Shaping a minibinder for a DUF6883 protein

The target surface in this tutorial combines several strands with neighbouring helices and loops, on a DUF6883 domain-containing protein from the Terrabacteria group.

Target sequence: MTAPTRLDFPLAKAQYLLNRASQPGVGGDKQKFWRQIMGFESPEVLREVILAQLSLEQLQLVGQNDYGDRYQAVILVTGISGVSWQIRTIWIVRFGEDVARFVTAFPERYGRQQ

Starting binder, 67 residues: QEEEELDAFENLFTDFVDAAWFKYLQENGGDGGSSEDFIRAIIEFLRSQGDSEYIREFIRFFEELLQ

Predicted starting complex, target first:
Amino acid sequence: MTAPTRLDFPLAKAQYLLNRASQPGVGGDKQKFWRQIMGFESPEVLREVILAQLSLEQLQLVGQNDYGDRYQAVILVTGISGVSWQIRTIWIVRFGEDVARFVTAFPERYGRQQ
Amino acid sequence: QEEEELDAFENLFTDFVDAAWFKYLQENGGDGGSSEDFIRAIIEFLRSQGDSEYIREFIRFFEELLQ
């Protein structure tokens, strides 16, 4: 088990969160949260906003699969729309690596403005 | 090859979570409940989608978060 020393959030993962059309029977409007509630239009901006709120110290080990150790961090994200949500981010550190690789992120709790 | 399989698995996981969240928001008016309430809703949604190895592994992941 190796604690991560850096984060890797590929742009393709941000594109998947923001721009992917939903599959029939899984859900119709996966992009509604990130686009319509949070107001993101650019995968690059979404990626930058998420990374800006996250440090390695926030990652908590939550399990292991055949490929590596899973970590999570719950961060507060303020969207382009101005609303804030607590977002649970999921990461994997593959065996033999020291990089936490982004898996996905989803809303957990509505955040209030200060 | 393993990287492609892992990437596809992670994207499928994302698909199901997004679908569950959308359904949860529709049913609960947008200002979700506790984290536990959302996680339980995800598990219920996953159980409604069938009984496959992928579904069982996704359910196990969320059940571990409740412990």

Every structure and binding effect here, however plausible, is computed rather than measured. Each trial makes swaps in the baseline, the best binder so far. The starting design has no reliably modelled position on the target.

Q: Does threonine in place of Phe61, in the binder's third helix, make predicted binding less effective?

A: Yes, less effective. Neither version docks convincingly, so contacts cannot explain why.

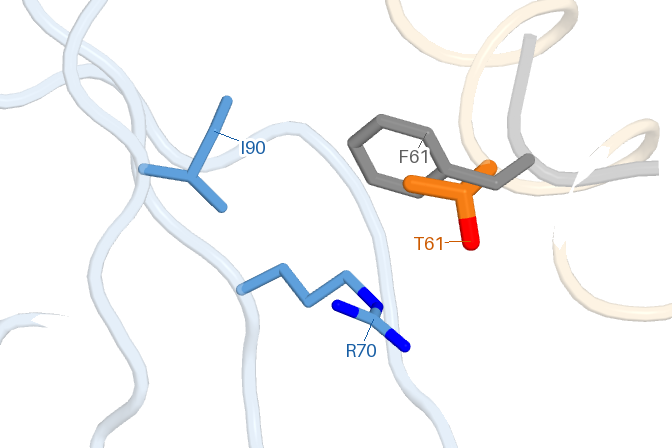
Threonine (new, orange) in place of Phe61 (old, gray), with target Arg70 and Ile90 (blue). Here and below, any dashes link polar atoms that lie close in one sampled model; the discussion ignores those that don't recur across predictions.

Q: Does phenylalanine in place of first-helix Asp18, together with threonine in place of Phe61, compromise predicted binding?

A: No, it improves greatly, and both swaps are kept. The binder now docks, with Phe18 against target Gly28, Lys30, Phe33, Trp34, Ala105, Phe106 and Pro107, and Thr61 against target Arg70. Since threonine alone hurts, the gain probably comes from the ring filling this largely hydrophobic patch.

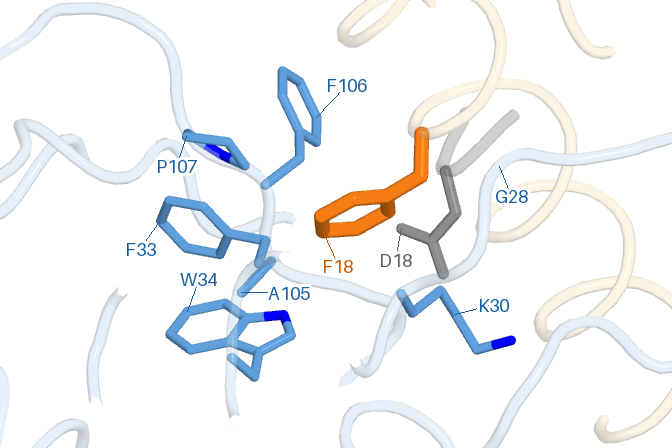
Phenylalanine in place of Asp18, with target Phe33, Trp34 and Phe106.

Q: Second-helix Phe38 rests on target Phe106 and Glu108. Which way does leucine in its place push predicted binding?

A: Upward, giving a new baseline. Leu38 retains only the Glu108 contact, so contacts alone don't explain the gain; a smaller side chain may fit more comfortably.

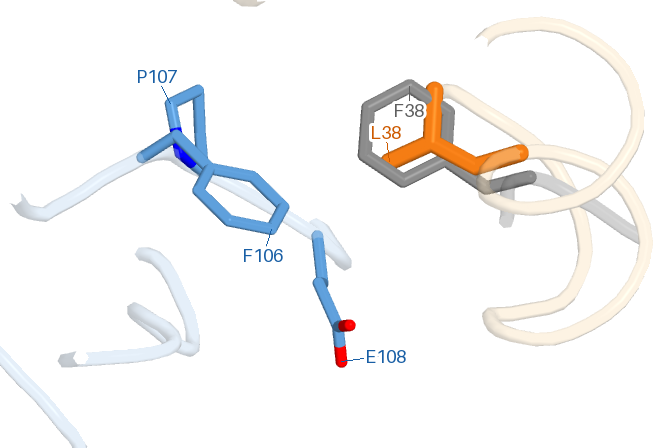
Leucine in place of Phe38, with target Phe106, Pro107 and Glu108.

Q: Binder Val17 touches target Phe106, while loop Gly32 has no steady partner. Do isoleucine in place of Val17 and leucine in place of Gly32 weaken predicted binding?

A: No, they strengthen it, and both carry forward. Ile17 keeps its partner and Leu32 reaches target Trp85. Either may help by burying more hydrophobic surface.

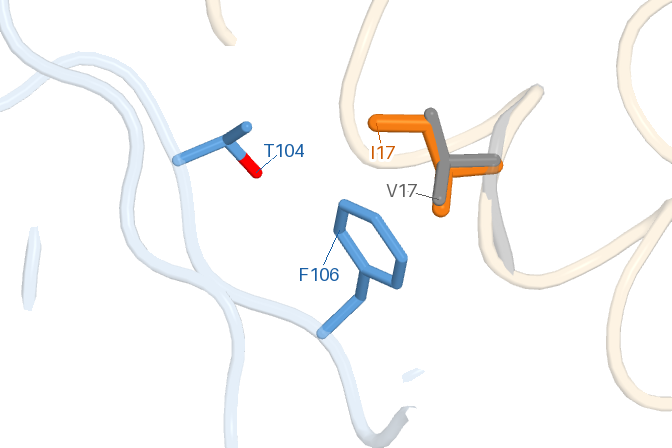
Isoleucine in place of Val17, with target Thr104 and Phe106.

Q: Binder Trp21 touches target Phe33, Trp85 and Pro107, hydrogen-bonding to the proline's backbone. In the third helix, Glu64 meets target Val62 and Arg70, while Tyr54 lacks a steady partner. Do phenylalanine in place of Trp21, alanine in place of Tyr54 and aspartate in place of Glu64 compromise predicted binding?

A: Yes, severely. The binder no longer docks reliably, and this trial alone cannot assign blame.

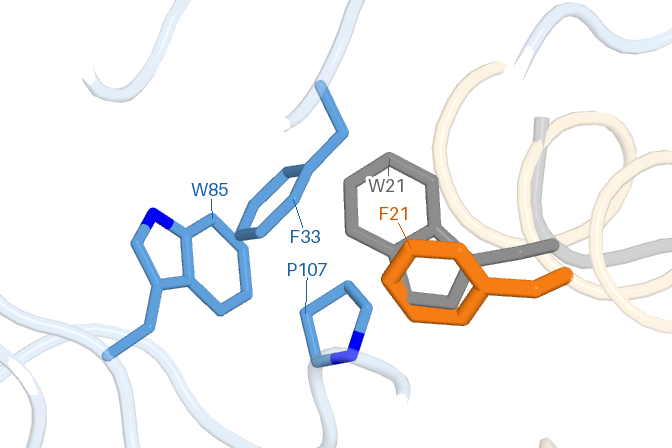
Phenylalanine in place of Trp21, laid onto the baseline's pose, with target Phe33, Trp85 and Pro107.

Q: Where does predicted binding go with just phenylalanine in place of Trp21 and aspartate in place of Glu64?

A: It stays about level, and the baseline stands. Phe21 still touches target Trp85 and Pro107, and Asp64 keeps the salt bridge to target Arg70. This implicates the earlier loss of Tyr54, which may support the binder's fold.

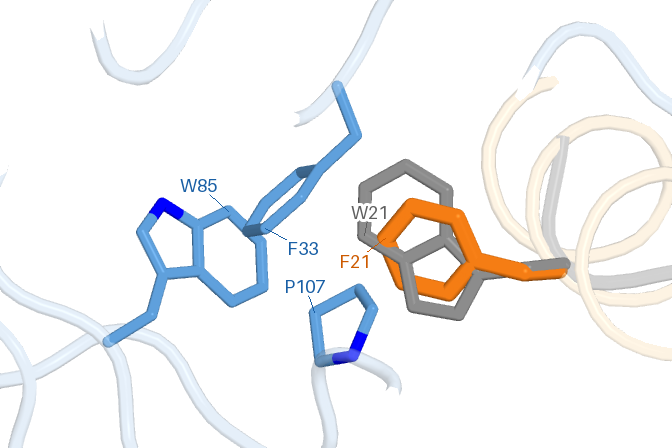
Phenylalanine in place of Trp21, with target Phe33, Trp85 and Pro107.

Q: Binder Asp15 bonds with target Tyr16 and Lys30, Phe18 fills the hydrophobic patch, and Phe45 has no steady target contact. Do glutamine in place of Asp15, leucine in place of Phe18 and arginine in place of Phe45 make predicted binding less effective?

A: Yes, far less, and docking becomes uncertain. Losing the ring, losing a salt bridge or putting charge into the binder's core could each be responsible.

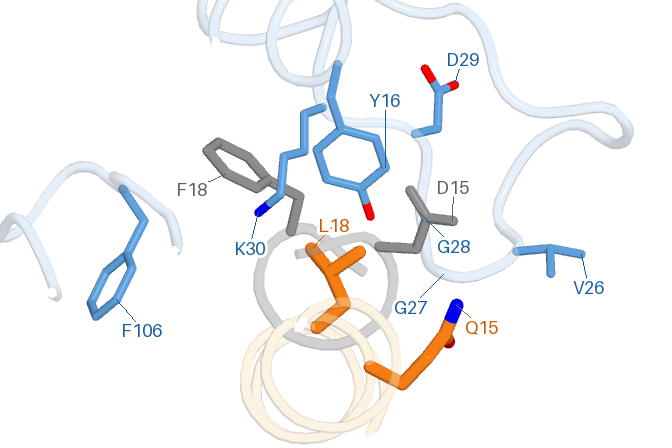
Leucine in place of Phe18 and glutamine in place of Asp15, with target Tyr16, Lys30 and Phe106.

Q: Binder Ile17, Leu38 and Thr61 touch target Phe106, Glu108 and Arg70, respectively. Do methionine in place of Ile17, phenylalanine in place of Leu38 and valine in place of Thr61 compromise predicted binding?

A: Yes, greatly, although all three contacts persist. Restoring Phe38 reverses an earlier gain and probably contributes.

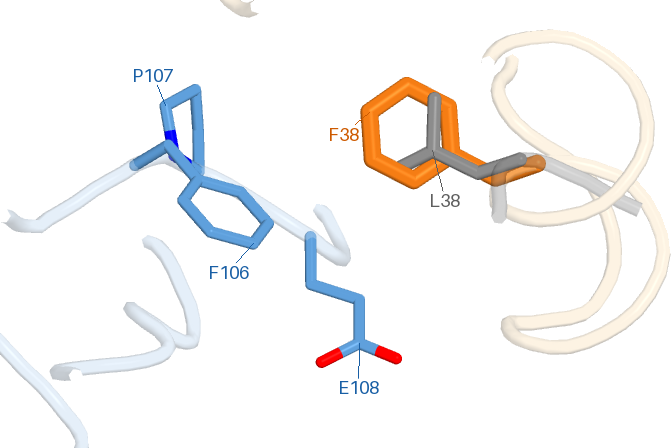
Phenylalanine in place of Leu38, with target Phe106, Pro107 and Glu108.

Q: The binder's terminal Gln67 has no steady partner. Which way does asparagine in its place push predicted binding?

A: Hardly anywhere, so the baseline stays. Asn67 makes no lasting target contact either.

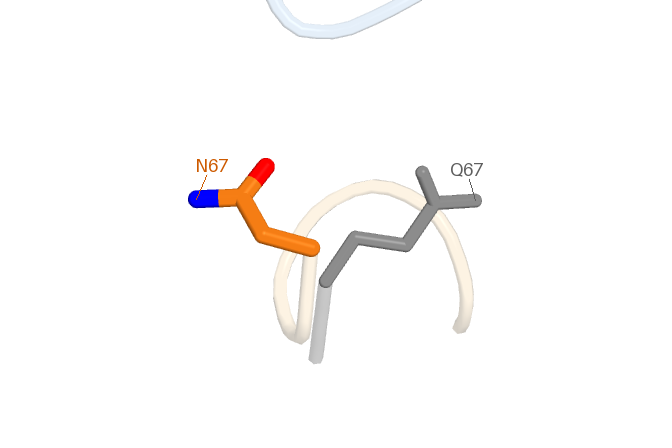
Asparagine in place of Gln67.

Q: Binder Ala19 grazes the target loop around Gly27, Leu32 touches target Trp85, and Ser35 hydrogen-bonds to target Glu108. Do lysine in place of Ala19, isoleucine in place of Leu32 and threonine in place of Ser35 weaken predicted binding?

A: No, it is about equal, and none is kept. Lys19 only brushes the loop, Ile32 holds its partner, and Thr35 keeps contact without the hydrogen bond, which may therefore be dispensable.

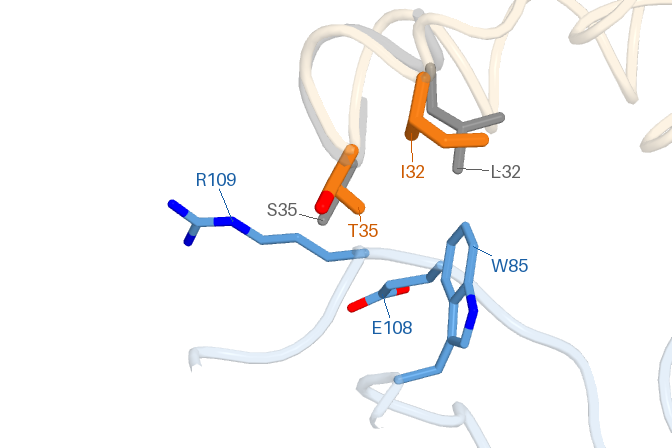
Threonine in place of Ser35 and isoleucine in place of Leu32, with target Trp85, Glu108 and Arg109.

Q: First-helix Phe13 lies against target Thr104. Does serine in its place compromise predicted binding?

A: Yes, badly. Ser13 has no steady target contact, and this small polar side chain probably leaves a packing gap.

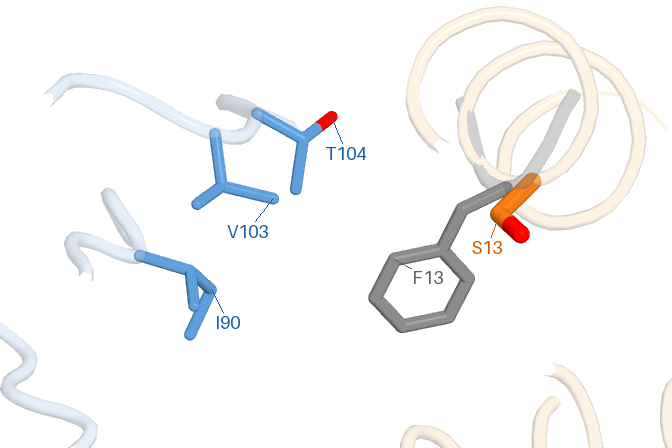
Serine in place of Phe13, with target Ile90, Val103 and Thr104.

Q: Binder Leu6 touches target Tyr67, loop Ser34 grazes target Arg109, and Glu64 pairs with target Arg70. Where do methionine in place of Leu6, glutamate in place of Ser34 and arginine in place of Glu64 push predicted binding?

A: Sharply downward. Met6 adds target Arg94, Glu34 lacks a partner, and Arg64 loses the salt bridge. Positive charge near target Arg70 is a plausible cause, though untested alone.

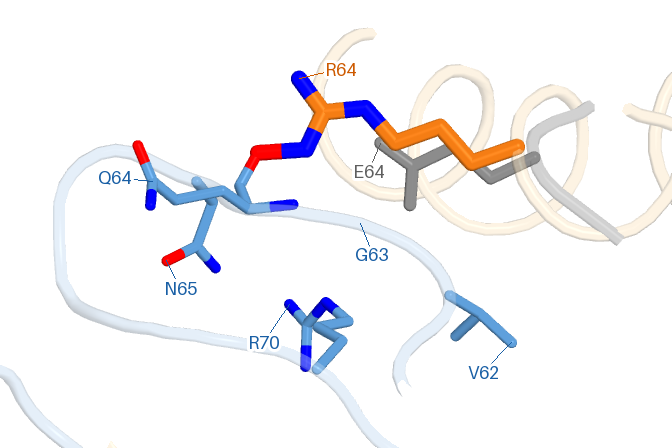
Arginine in place of Glu64, with target Val62 and Arg70.

Q: Binder Glu10 pairs with target Lys13 and touches target Val103. Does isoleucine in its place, with leucine in place of Trp21 and aspartate in place of Ser34, make predicted binding less effective?

A: Yes, far less. Ile10 retains only target Val103, Leu21 only packing with target Pro107, and Asp34 grazes target Arg109. The lost salt bridge and aromatic contacts may both matter.

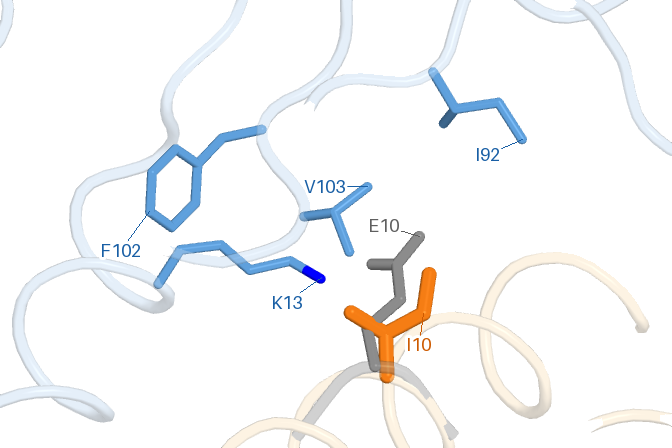
Isoleucine in place of Glu10, with target Lys13 and Val103.

Q: Third-helix Leu65 sits against target Val62, Gln72 and Arg88. Does lysine in its place, with isoleucine in place of Leu32 and asparagine in place of Glu64, compromise predicted binding?

A: Yes. Lys65 hydrogen-bonds to target Gln60 but brings like charge near target Arg88, and Asn64 trades its salt bridge for a hydrogen bond to target Val62's backbone. Ile32 was tolerated earlier, so charge is the likelier problem.

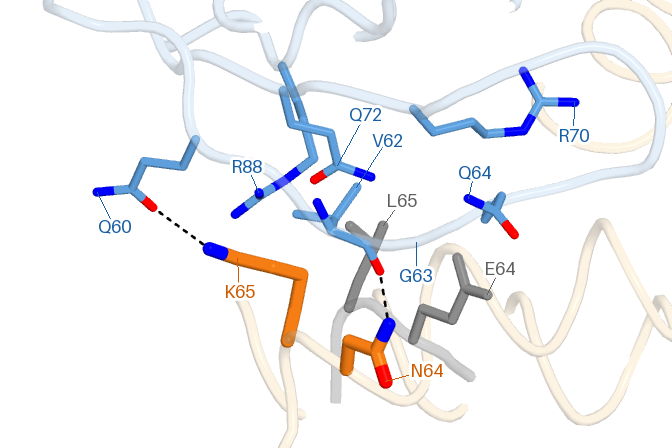
Lysine in place of Leu65 and asparagine in place of Glu64, with target Val62, Arg70 and Arg88.

Q: Binder Phe13 touches target Thr104, and Phe62 target Phe106. Which way do leucine in place of Phe13, methionine in place of Phe62 and asparagine in place of Gln67 push predicted binding?

A: Upward, and all join the baseline. Leu13 and Asn67 only skim the target, Met62 keeps its partner, binder Ile42 gains target Phe106, and Thr61 hydrogen-bonds to target Arg70. Asparagine alone is neutral, so slimmer hydrophobic side chains may let the helices settle better.

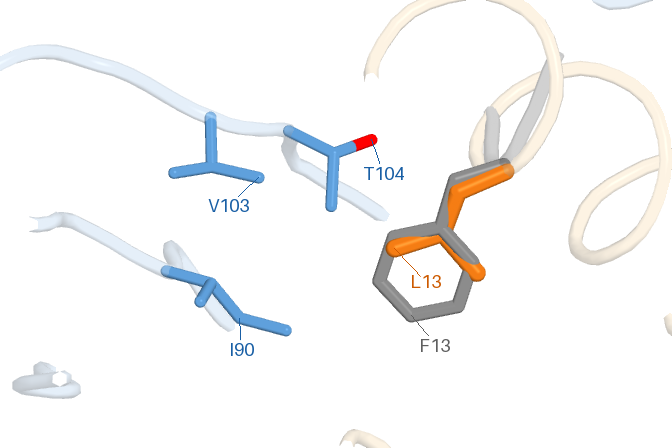
Leucine in place of Phe13, with target Ile90, Val103 and Thr104.

Q: Binder Ser35 bonds to target Glu108, Gln49 has no steady partner, and Glu64 pairs with target Arg70. Do proline in place of Ser35, lysine in place of Gln49 and aspartate in place of Glu64 weaken predicted binding?

A: No, it strengthens, and all are kept. Pro35 nestles against target Glu108 and Arg109, Lys49 remains unengaged, and Asp64 preserves the salt bridge. Proline may suit the start of the second helix, though its effect is not isolated.

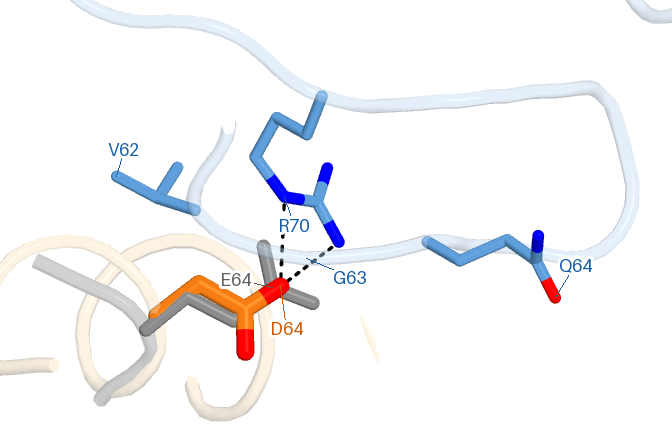
Aspartate in place of Glu64, with target Val62, Gly63 and Arg70.

Q: Binder Glu2 grazes target Tyr67, Asp15 pairs with target Lys30, and Ala19 skims a target loop. Do lysine in place of Glu2, asparagine in place of Asp15 and arginine in place of Ala19 compromise predicted binding?

A: No, they roughly match the baseline, which stays. Lys2 still only grazes. Asn15 loses its salt bridge while Arg19 gains one with target Asp29, perhaps compensating.

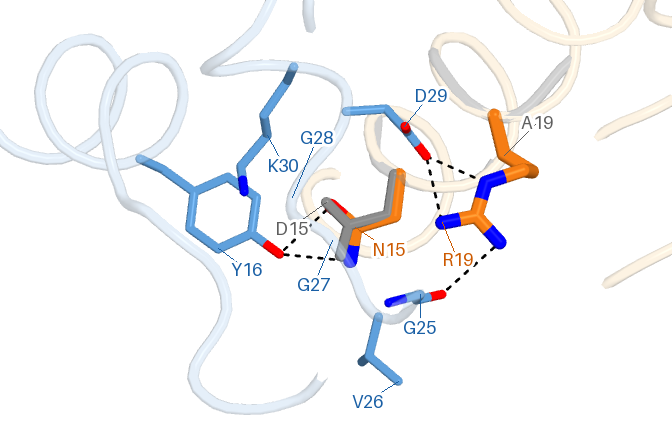
Asparagine in place of Asp15 and arginine in place of Ala19, with target Tyr16, Asp29 and Lys30.

Q: Binder Leu38 now touches target Phe106 and Glu108, and Ile39 target Arg88. Where do asparagine in place of Leu38 and valine in place of Ile39 push predicted binding?

A: Downward. Asn38 hydrogen-bonds to target Pro107's backbone and Val39 scarcely reaches the target. The new bond apparently cannot repay the lost packing.

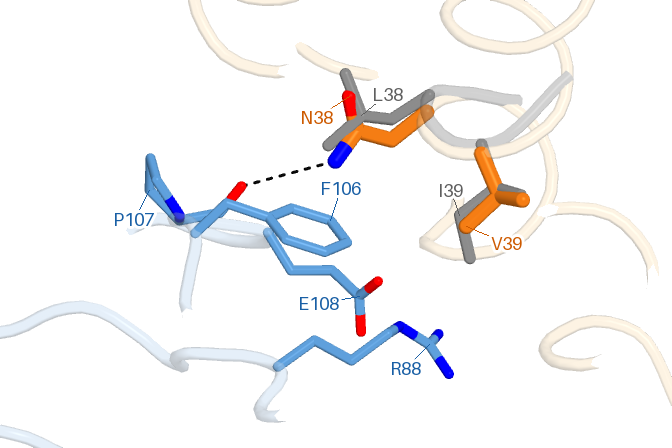
Asparagine in place of Leu38 and valine in place of Ile39, with target Arg88, Phe106 and Pro107.

The best design, predicted to bind far better than the start, is the baseline that introduces Pro35, Lys49 and Asp64: QEEEELDAFENLLTDFIFAAWFKYLQENGGDLGSPEDLIRAIIEFLRSKGDSEYIREFIRTMEDLLN

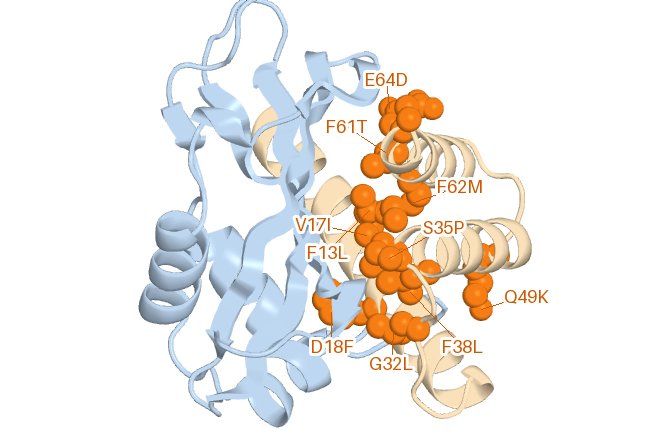
The final complex, with the target pale blue, the binder pale orange and side chains changed from the start as orange spheres.

The predictions favor an aromatic anchor at binder position 18, against target Phe33, Trp34 and Phe106, with another ring at 21. Around these they favor aliphatic side chains at binder positions 17, 32, 38 and 39, leucine at 13 together with methionine at 62, and possibly proline at 35. Acids at binder positions 10 and 64 complement target Lys13 and Arg70.

They disfavor serine at binder position 13 and alanine at 54. Less certainly, because the swaps come in groups, they argue against a polar side chain at 38 and positive charge at 64 or 65, facing the target's arginines.